Mutating a minibinder against an Escherichia coli helix-turn-helix transcriptional regulator

Target sequence: DVYKRQLLNSVCKVMEPLLLGHQLVSQIRKKIFFYILEETDKEIFKRLINNNLPKHRQVYKIAYLLSRIHEIEPLVYSLSVSTDITFTEKIKKIIESDLSRNWKLMDLRDILHMSEVSIRKKLEKENNNFNALVLDIRMHHAAKMITSTEKHINSIAYDVGYTSTSYFIRNFKSYFGITPKQFSLKVKRNN

Starting binder: MSEKEKNEIKIAILEGMIAFLEEAIATLEYLVKEYPDEAWLKVLLHQAKYLYKSAMRNYRHALSK

A model of the two together, with the target as the first chain:
């Protein structure tokens, strides 16, 4: 919204040399990326790239920056029209628009006006599987919510499409190797 | 803003994200091996890989334009 508009206007100003000249494209692209980062993000990112600290001390920087990537990713999507994205990204956006829904291929069939076979084939061409994609999306959104919100685990389970908190906990543990509560205790203690 | 300008901004953002994610994945893979009892590191590794796959897919698509 307002922040994204101001950020994009600033990026356009940095882009002017790219549009007029063309000799230093990679340097201009790095300037654009750093323009979308907040000042604290820039310093953390620079220190991680330089790798001057032992790797075990870098984990908190990584966790922080992963949460920032979640905040930057929507900007990439806002720069794309719906026809200028991959089929997997199109499916991902549809699922994410109503994450709590019990998504099935027939729902996509109806939304996309495509047969279930065609949907499967297009996903397979991009090395994806519908059920695996839904699971990936649900689990990673759940992990994001644990790190970025104060929601109770049962609310998170509902928000990512589970009607049973116990099923959510089992799937999260199977997928990640620890329970949502165990993960929450580790990431919140280290913030 | 033209479609060319939008695509250049996308490429710039994706390149920065990919650079970070590659470093994050390498570091997390090392740490998971060194500290196998710290299972929460596997969640961070999975998240980094998930984001990396998405960023790479978008990047390759943007470069094809």
């Amino acid at each position: 919204d307002v922040y994204k508009r101001q950020l994009l206007n600033s990026v356009c100003k940095v882009m002017e040399p790219l549009l007029l000249g063309h000799q230093l494209v990679s340097q201009i692209r790095k300037k654009i990326f750093f323009y979308i980062l907040e000042e604290t993000d820039k310093e953390i990112f620079k220190r991680l790239i330089n790798n001057n600290l032992p790797k075990h001390r870098q984990v908190y920087k990584i966790a922080y920056l992963l949460s920032r990537i979640h905040e930057i990713e929507p900007l990439v999507y806002s720069l794309s029209v719906s026809t200028d994205i991959t089929f997997t990204e199109k499916i991902k956006k549809i699922i994410e628009s109503d994450l709590s829904r019990n998504w099935k291929l027939m729902d996509l069939r109806d939304i996309l006006h495509m047969s279930e076979v065609s949907i499967r084939k297009k996903l397979e061409k991009e090395n994806n599987n519908f059920n695996a994609l839904v699971l990936d999306i649900r689990m990673h959104h759940a992990a994001k919510m644990i790190t970025s919100t104060e929601k109770h685990i049962n609310s998170i389970a509902y928000d990512v499409g589970y009607t049973s908190t116990s099923y959510f906990i089992r799937n999260f543990k199977s997928y990640f190797g620890i329970t949502p509560k165990q993960f929450s205790l580790k990431v919140k203690r280290n913030n | 803003m033209s479609e060319k300008e939008k695509n250049e901004i996308k490429i710039a953002i994706l390149e920065g994200m990919i650079a970070f994610l590659e470093e994050a994945i390498a570091t997390l893979e090392y740490l998971v091996k060194e500290y196998p009892d710290e299972a929460w590191l596997k969640v961070l590794l999975h998240q980094a890989k998930y984001l990396y796959k998405s960023a790479m897919r978008n990047y390759r698509h943007a470069l094809s334009k």

None of these binders has been made or tested; all structures and binding effects are computed predictions.

Trial 1. The binder takes two mutations, alanine 12 to arginine and methionine 17 to isoleucine. Ala12 rests against the target's Arg29 and Ile32, and Met17 against its Ile69. What happens to predicted binding is that it stays put. The binder shifts, leaving Arg12 without a steady partner and Ile17 on the target's Leu75 and Val76, so losses and gains may cancel. The starting design remains the running best.

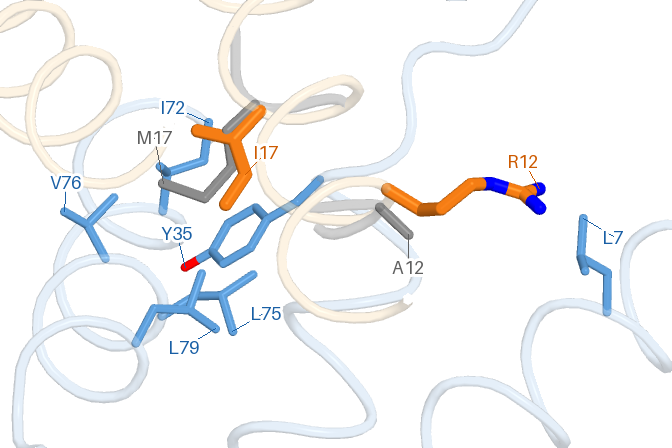
Alanine 12 to arginine and methionine 17 to isoleucine near target Leu75 and Val76, with the old binder overlaid on the new pose, old side chains gray, new ones orange and target residues blue. Throughout, dashed lines are the polar contacts of just the one model drawn; the text follows the consensus of the predictions, so the two can differ.

Trial 2. In the binder, isoleucine 13 goes to leucine and leucine 51 to asparagine. Ile13 touches the target's Ile36, Leu75 and Val76, and Leu51 its Ile69 and His70. Following these mutations, modelled binding is essentially unaltered. Leu13 keeps the same partners, while Asn51 holds none, suggesting that position 51 contributes little in this pose. Neither is kept.

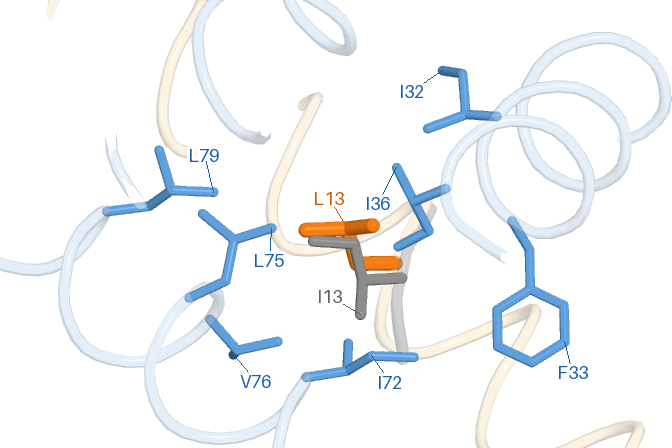
Isoleucine 13 to leucine, with target Ile36, Leu75 and Val76.

Trial 3. The binder's tryptophan 40 goes to phenylalanine and glutamine 47 to methionine. Trp40 lies against the target's Val59, Lys186 and Val187, and Gln47 against its His140 and Ala143. Here's the takeaway: predicted binding deteriorates. Met47 retains both partners, while Phe40 trades the target's Val187 for Phe183. The smaller ring may fill the site less well, though neither mutation is isolated. Both are dropped.

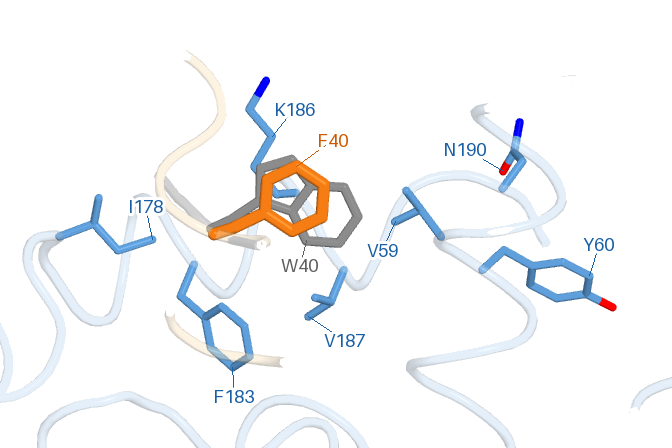
Tryptophan 40 to phenylalanine, with target Val59, Phe183, Lys186 and Val187.

Trial 4. The binder's phenylalanine 20, nestled among the target's Phe45, Leu48, Leu65, Leu66 and Ile69, goes to serine. Predicted binding stays where it was. Ser20 only grazes the target, but the binder's Leu21 picks up target Ile69, perhaps compensating in part. The running best is unchanged.

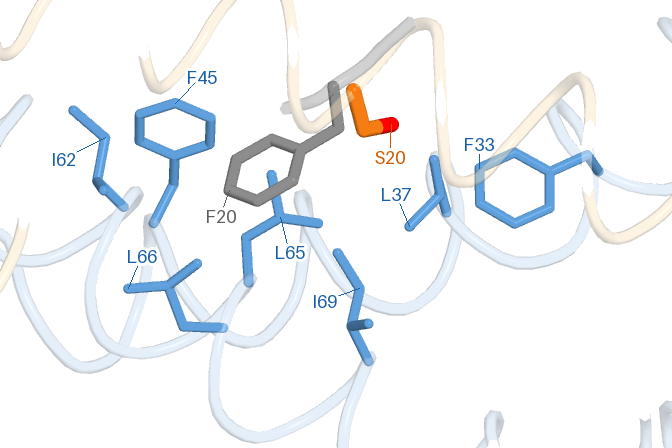
Phenylalanine 20 to serine, with target Phe33, Phe45 and Leu65.

Trial 5. The binder's valine 32 goes to isoleucine and glutamine 47 to methionine. Val32 has no regular target partner, and Gln47 meets the target's His140 and Ala143. Following this pair, predicted binding is enhanced. Ile32 also makes no steady contact, and Met47 touches target Ala143. A nonpolar chain may suit that spot better than an amide, but the credit cannot be divided. This becomes the running best.

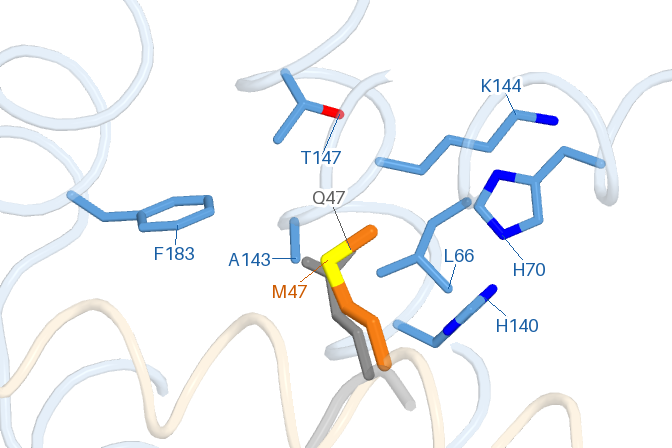
Glutamine 47 to methionine, with target His140 and Ala143.

Trial 6. The binder's leucine 31 goes to arginine and arginine 57 to glutamate. Leu31 brushes the target's Val59 and Ile62; Arg57 touches its Thr86 and Thr88 and forms a salt bridge with its Glu89. The takeaway is that modelled binding deteriorates. Arg31 hydrogen-bonds to the target's Gln58 and Lys55 backbone, but Glu57 keeps only Thr86. Placing a negative charge near target Glu89 plausibly outweighs the new bonds. Neither mutation stays.

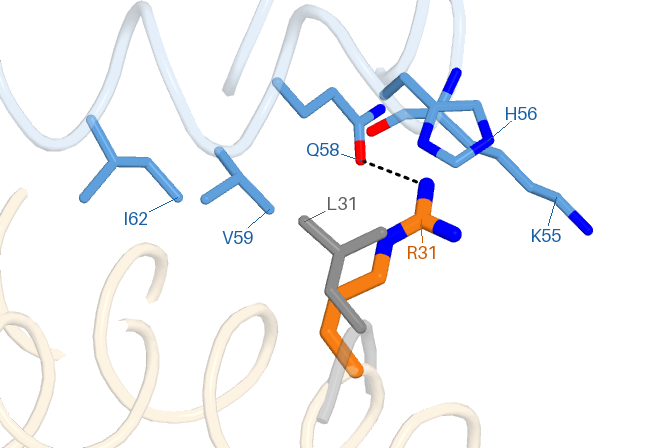
Leucine 31 to arginine, with target Lys55, Gln58 and Val59.

Trial 7. In the binder, isoleucine 9 goes to histidine and tyrosine 30 to asparagine. Ile9 sits against the target's Cys12, Met15 and Leu79, while Tyr30 currently has no steady partner. What happens to predicted binding is that it goes down. Neither replacement holds on to the target, and the lost hydrophobic packing at position 9 is a possible cause. Both are discarded.

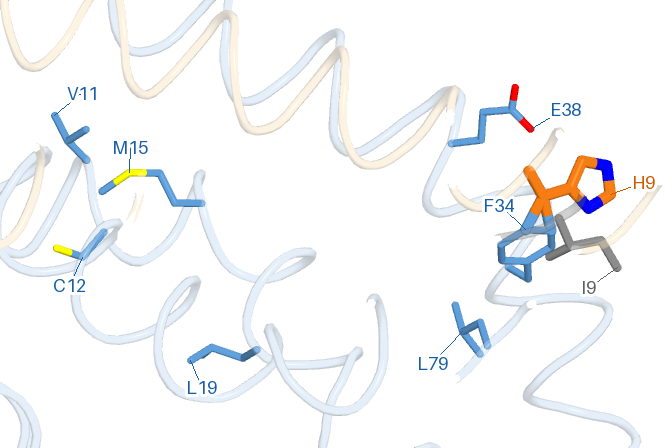
Isoleucine 9 to histidine, with target Cys12, Met15 and Leu79.

Trial 8. The binder's alanine 39 goes to valine and valine 43 to threonine. Ala39 skims the target's Ile178, and Val43 contacts its Phe176, Ile178 and Phe183. Following these mutations, computed binding is reduced. Val39 reaches the target's Gly177 and Ile178, while Thr43 keeps the old partners and hydrogen-bonds to the Phe176 backbone. Burying a hydroxyl may cost more than that bond repays, and both mutations favor helices less. The running best stands.

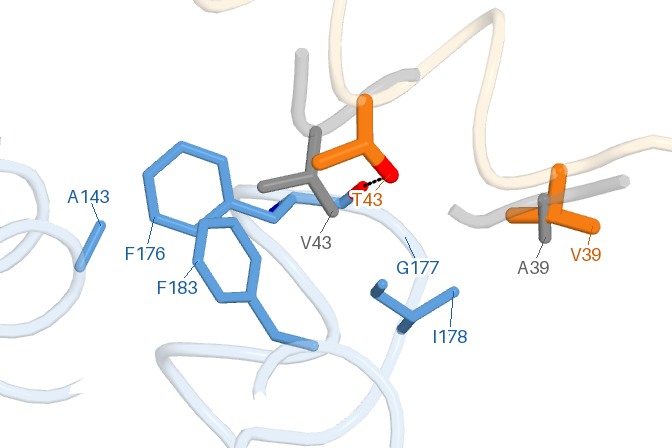
Alanine 39 to valine and valine 43 to threonine, with target Phe176, Ile178 and Phe183.

Trial 9. The binder's methionine 47, which touches the target's Ala143, goes to isoleucine. Here the takeaway is weaker predicted binding. Ile47 contacts the target's Leu66 and His140 instead. Both side chains are hydrophobic, so shape is the likelier explanation: isoleucine is shorter and branches near the backbone. Met47 stays.

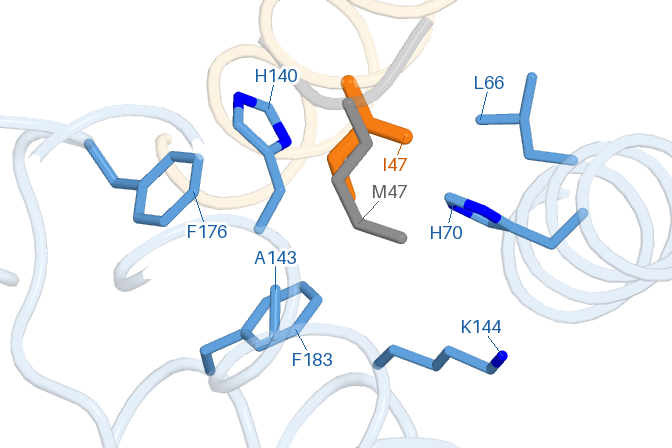
Methionine 47 to isoleucine, with target Leu66, His140 and Ala143.

Trial 10. The binder's alanine 48, in contact with the target's Leu66, goes to tryptophan. What happens to predicted binding is that it goes up. Trp48 lies against the target's Leu65, Ile69 and Ile72, probably covering hydrophobic surface that alanine cannot reach. The pose shifts too, bringing the binder's Ile13 and Leu14 onto target Leu79. This is the new running best, with Ile32 and Met47 carried along.

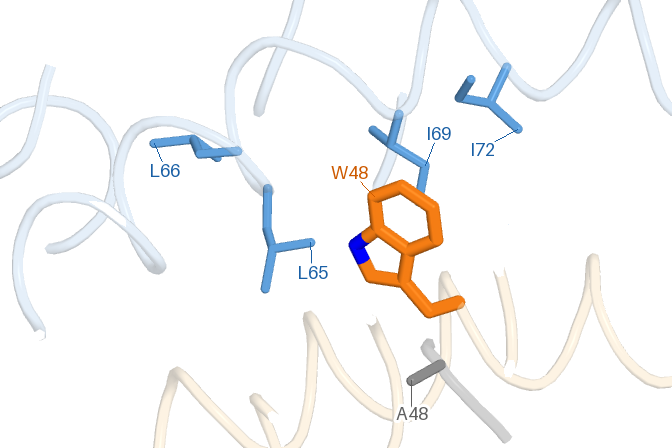
Alanine 48 to tryptophan, with target Leu65, Ile69 and Ile72.

Trial 11. The binder's phenylalanine 20, now against the target's Phe45, Tyr64 and Ile72, goes to tyrosine. Following this mutation, modelled binding is about the same. Tyr20 keeps the target's Phe45 and Ile72, reaches Asp41 and hydrogen-bonds to Arg68. Together with the serine result, this suggests a tolerant position. Phe20 is retained.

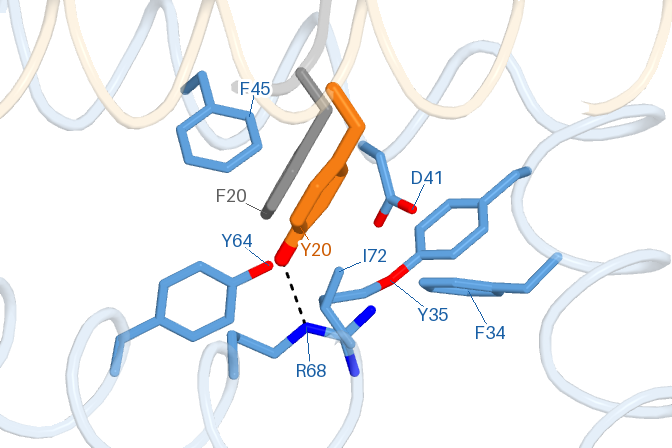
Phenylalanine 20 to tyrosine, with target Asp41, Phe45, Arg68 and Ile72.

Trial 12. The binder's glutamate 23, which touches the target's Ile49, goes to methionine. The takeaway: predicted binding holds steady. Met23 moves to the target's Lys42 and Phe45, apparently exchanging one modest contact for another. The mutation is not adopted.

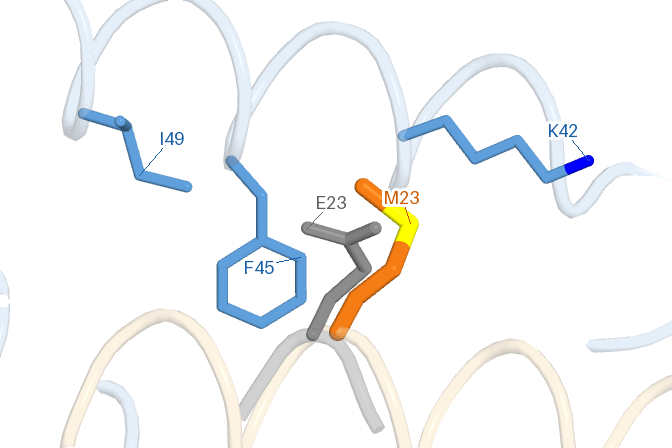
Glutamate 23 to methionine, with target Lys42, Phe45 and Ile49.

Trial 13. The binder's methionine 47 goes to leucine. In the current pose, Met47 fits among the target's Ile69, Ala143, Lys144 and Thr147. Predicted binding goes down sharply. Leu47 swaps the target's Thr147 for His140 and keeps the rest. That small difference hardly explains so large a drop, although, as with isoleucine, a branched chain may fit less well than flexible methionine. Met47 remains.

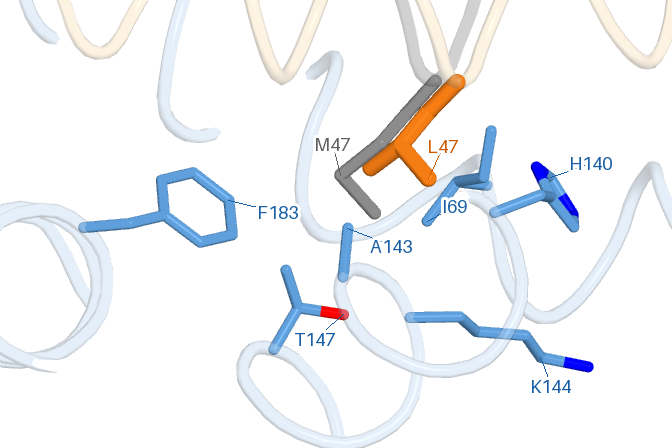
Methionine 47 to leucine, with target Ile69, His140, Ala143 and Thr147.

Trial 14. The binder's tyrosine 50 goes to methionine and arginine 57 to leucine. Tyr50 contacts the target's Lys92, Asp136, Ile137 and His140 and hydrogen-bonds to its Glu96; Arg57 pairs with its Glu89. Following these mutations, predicted binding is greatly reduced. The binder cannot be placed reliably, so its new contacts are unknown. Neither replacement can supply the old polar interactions, which may explain the loss. Both are rejected.

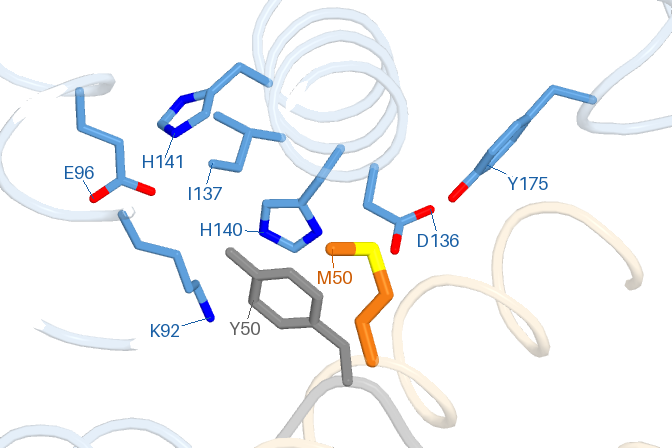
Tyrosine 50 to methionine, with target Lys92, Glu96, Asp136 and His140.

Trial 15. The binder's histidine 46 goes to alanine and methionine 47 to tyrosine. His46 leans on the target's Phe176, and Met47 occupies the site by its Ala143 and Thr147. Here's the takeaway: modelled binding deteriorates severely. The pose is too uncertain to read. Tyrosine may be too bulky here, though losing the histidine could also matter. The running best stands.

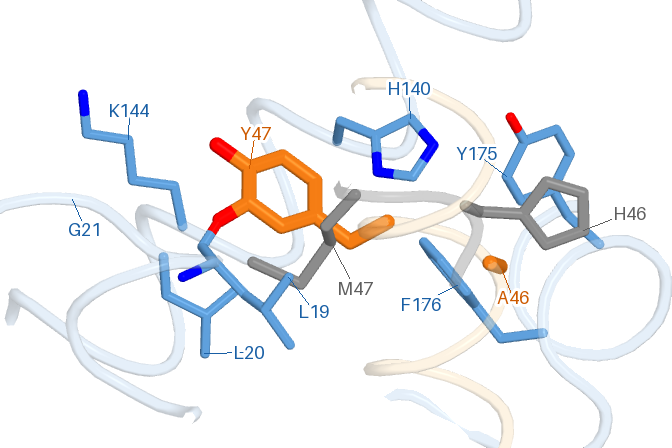
Histidine 46 to alanine and methionine 47 to tyrosine, with target His140, Lys144 and Phe176.

Trial 16. The binder's glutamate 34 goes to glutamine and arginine 57 to lysine. Glu34 forms a salt bridge with the target's Lys55, and Arg57 with its Glu89. What happens to predicted binding is that it falls steeply. Gln34 has no steady partner, and Lys57 only grazes the target. Both bridges disappear, a likely cause, even though lysine preserves the positive charge. Neither mutation is kept.

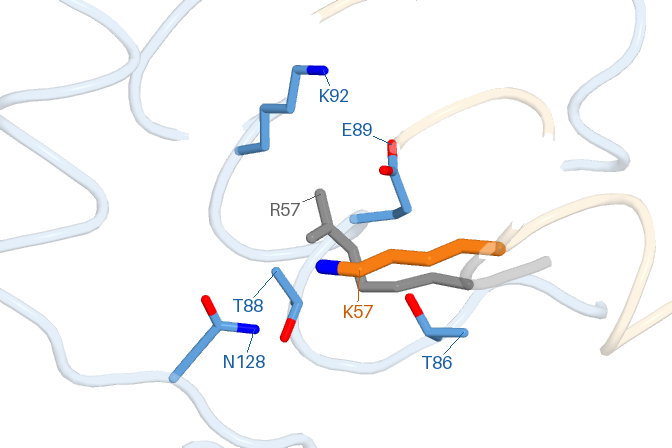
Arginine 57 to lysine, with target Thr86, Thr88 and Glu89.

Trial 17. The binder's methionine 17 goes to alanine and methionine 47 to glutamate. Met17 covers the target's Leu75, Val76 and Leu79, and Met47 its Ile69, Ala143, Lys144 and Thr147. Following this pair, computed binding is much reduced. The pose shifts, Ala17 makes only glancing contact, and Glu47 holds just target His140, with a hydrogen bond. Lost packing at either position could be responsible. Both methionines stay.

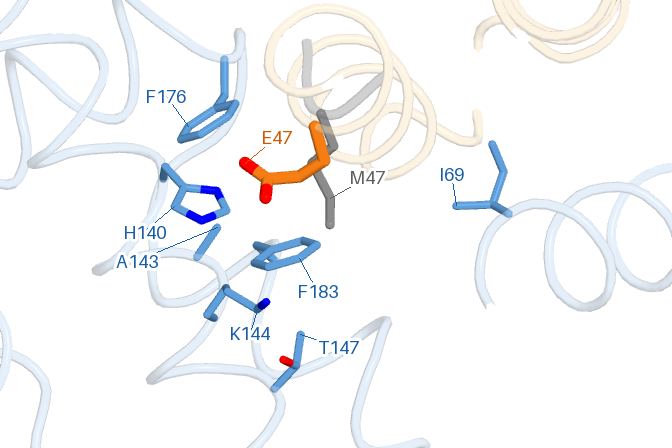
Methionine 47 to glutamate, with target His140, Ala143 and Thr147.

Trial 18. The binder's lysine 6, now without a regular target partner, goes to tryptophan. The takeaway is that predicted binding holds steady. Trp6 reaches the target's Lys4 and Leu7, but these contacts at the edge of the interface seem to add little. Lys6 is retained.

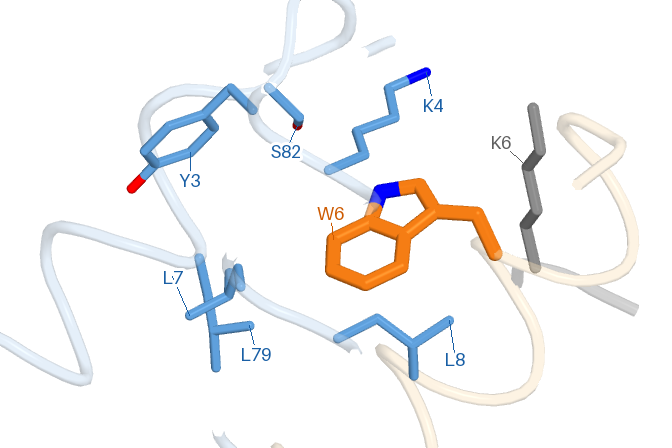
Lysine 6 to tryptophan, with target Lys4 and Leu7.

The overall best comes from trial 10 and carries valine 32 to isoleucine, glutamine 47 to methionine and alanine 48 to tryptophan. Its interface is modelled with confidence, and it is predicted to bind far better than the starting design.

Final binder: MSEKEKNEIKIAILEGMIAFLEEAIATLEYLIKEYPDEAWLKVLLHMWKYLYKSAMRNYRHALSK

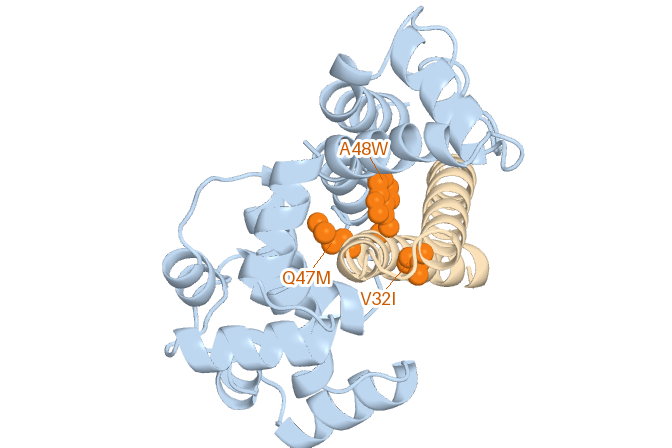
The final complex, with the target pale blue, the binder pale orange and the side chains that differ from the start as orange spheres.

For this target, the predictions favor well-fitted hydrophobic side chains on the binder's second helix. The clearest cases are tryptophan at position 48, against the target's Leu65, Ile69 and Ile72, and unbranched methionine at 47, by its Ala143 and Thr147. Paired mutations give less direct support for keeping the binder's Trp40 and Val43 near target Phe183, and its Met17 near target Leu75.

Around this core, the predictions favor specific polar partners, again judging from paired mutations: binder Tyr50 with target Glu96, Arg57 with Glu89, and Glu34 with Lys55. Binder positions 6, 20 and 23 tolerate the substitutions tried, without predicted gain. The changes to avoid are branched, aromatic or acidic residues at binder position 47, replacement of its Arg57, and trading away hydrophobic packing for a lone hydrogen bond.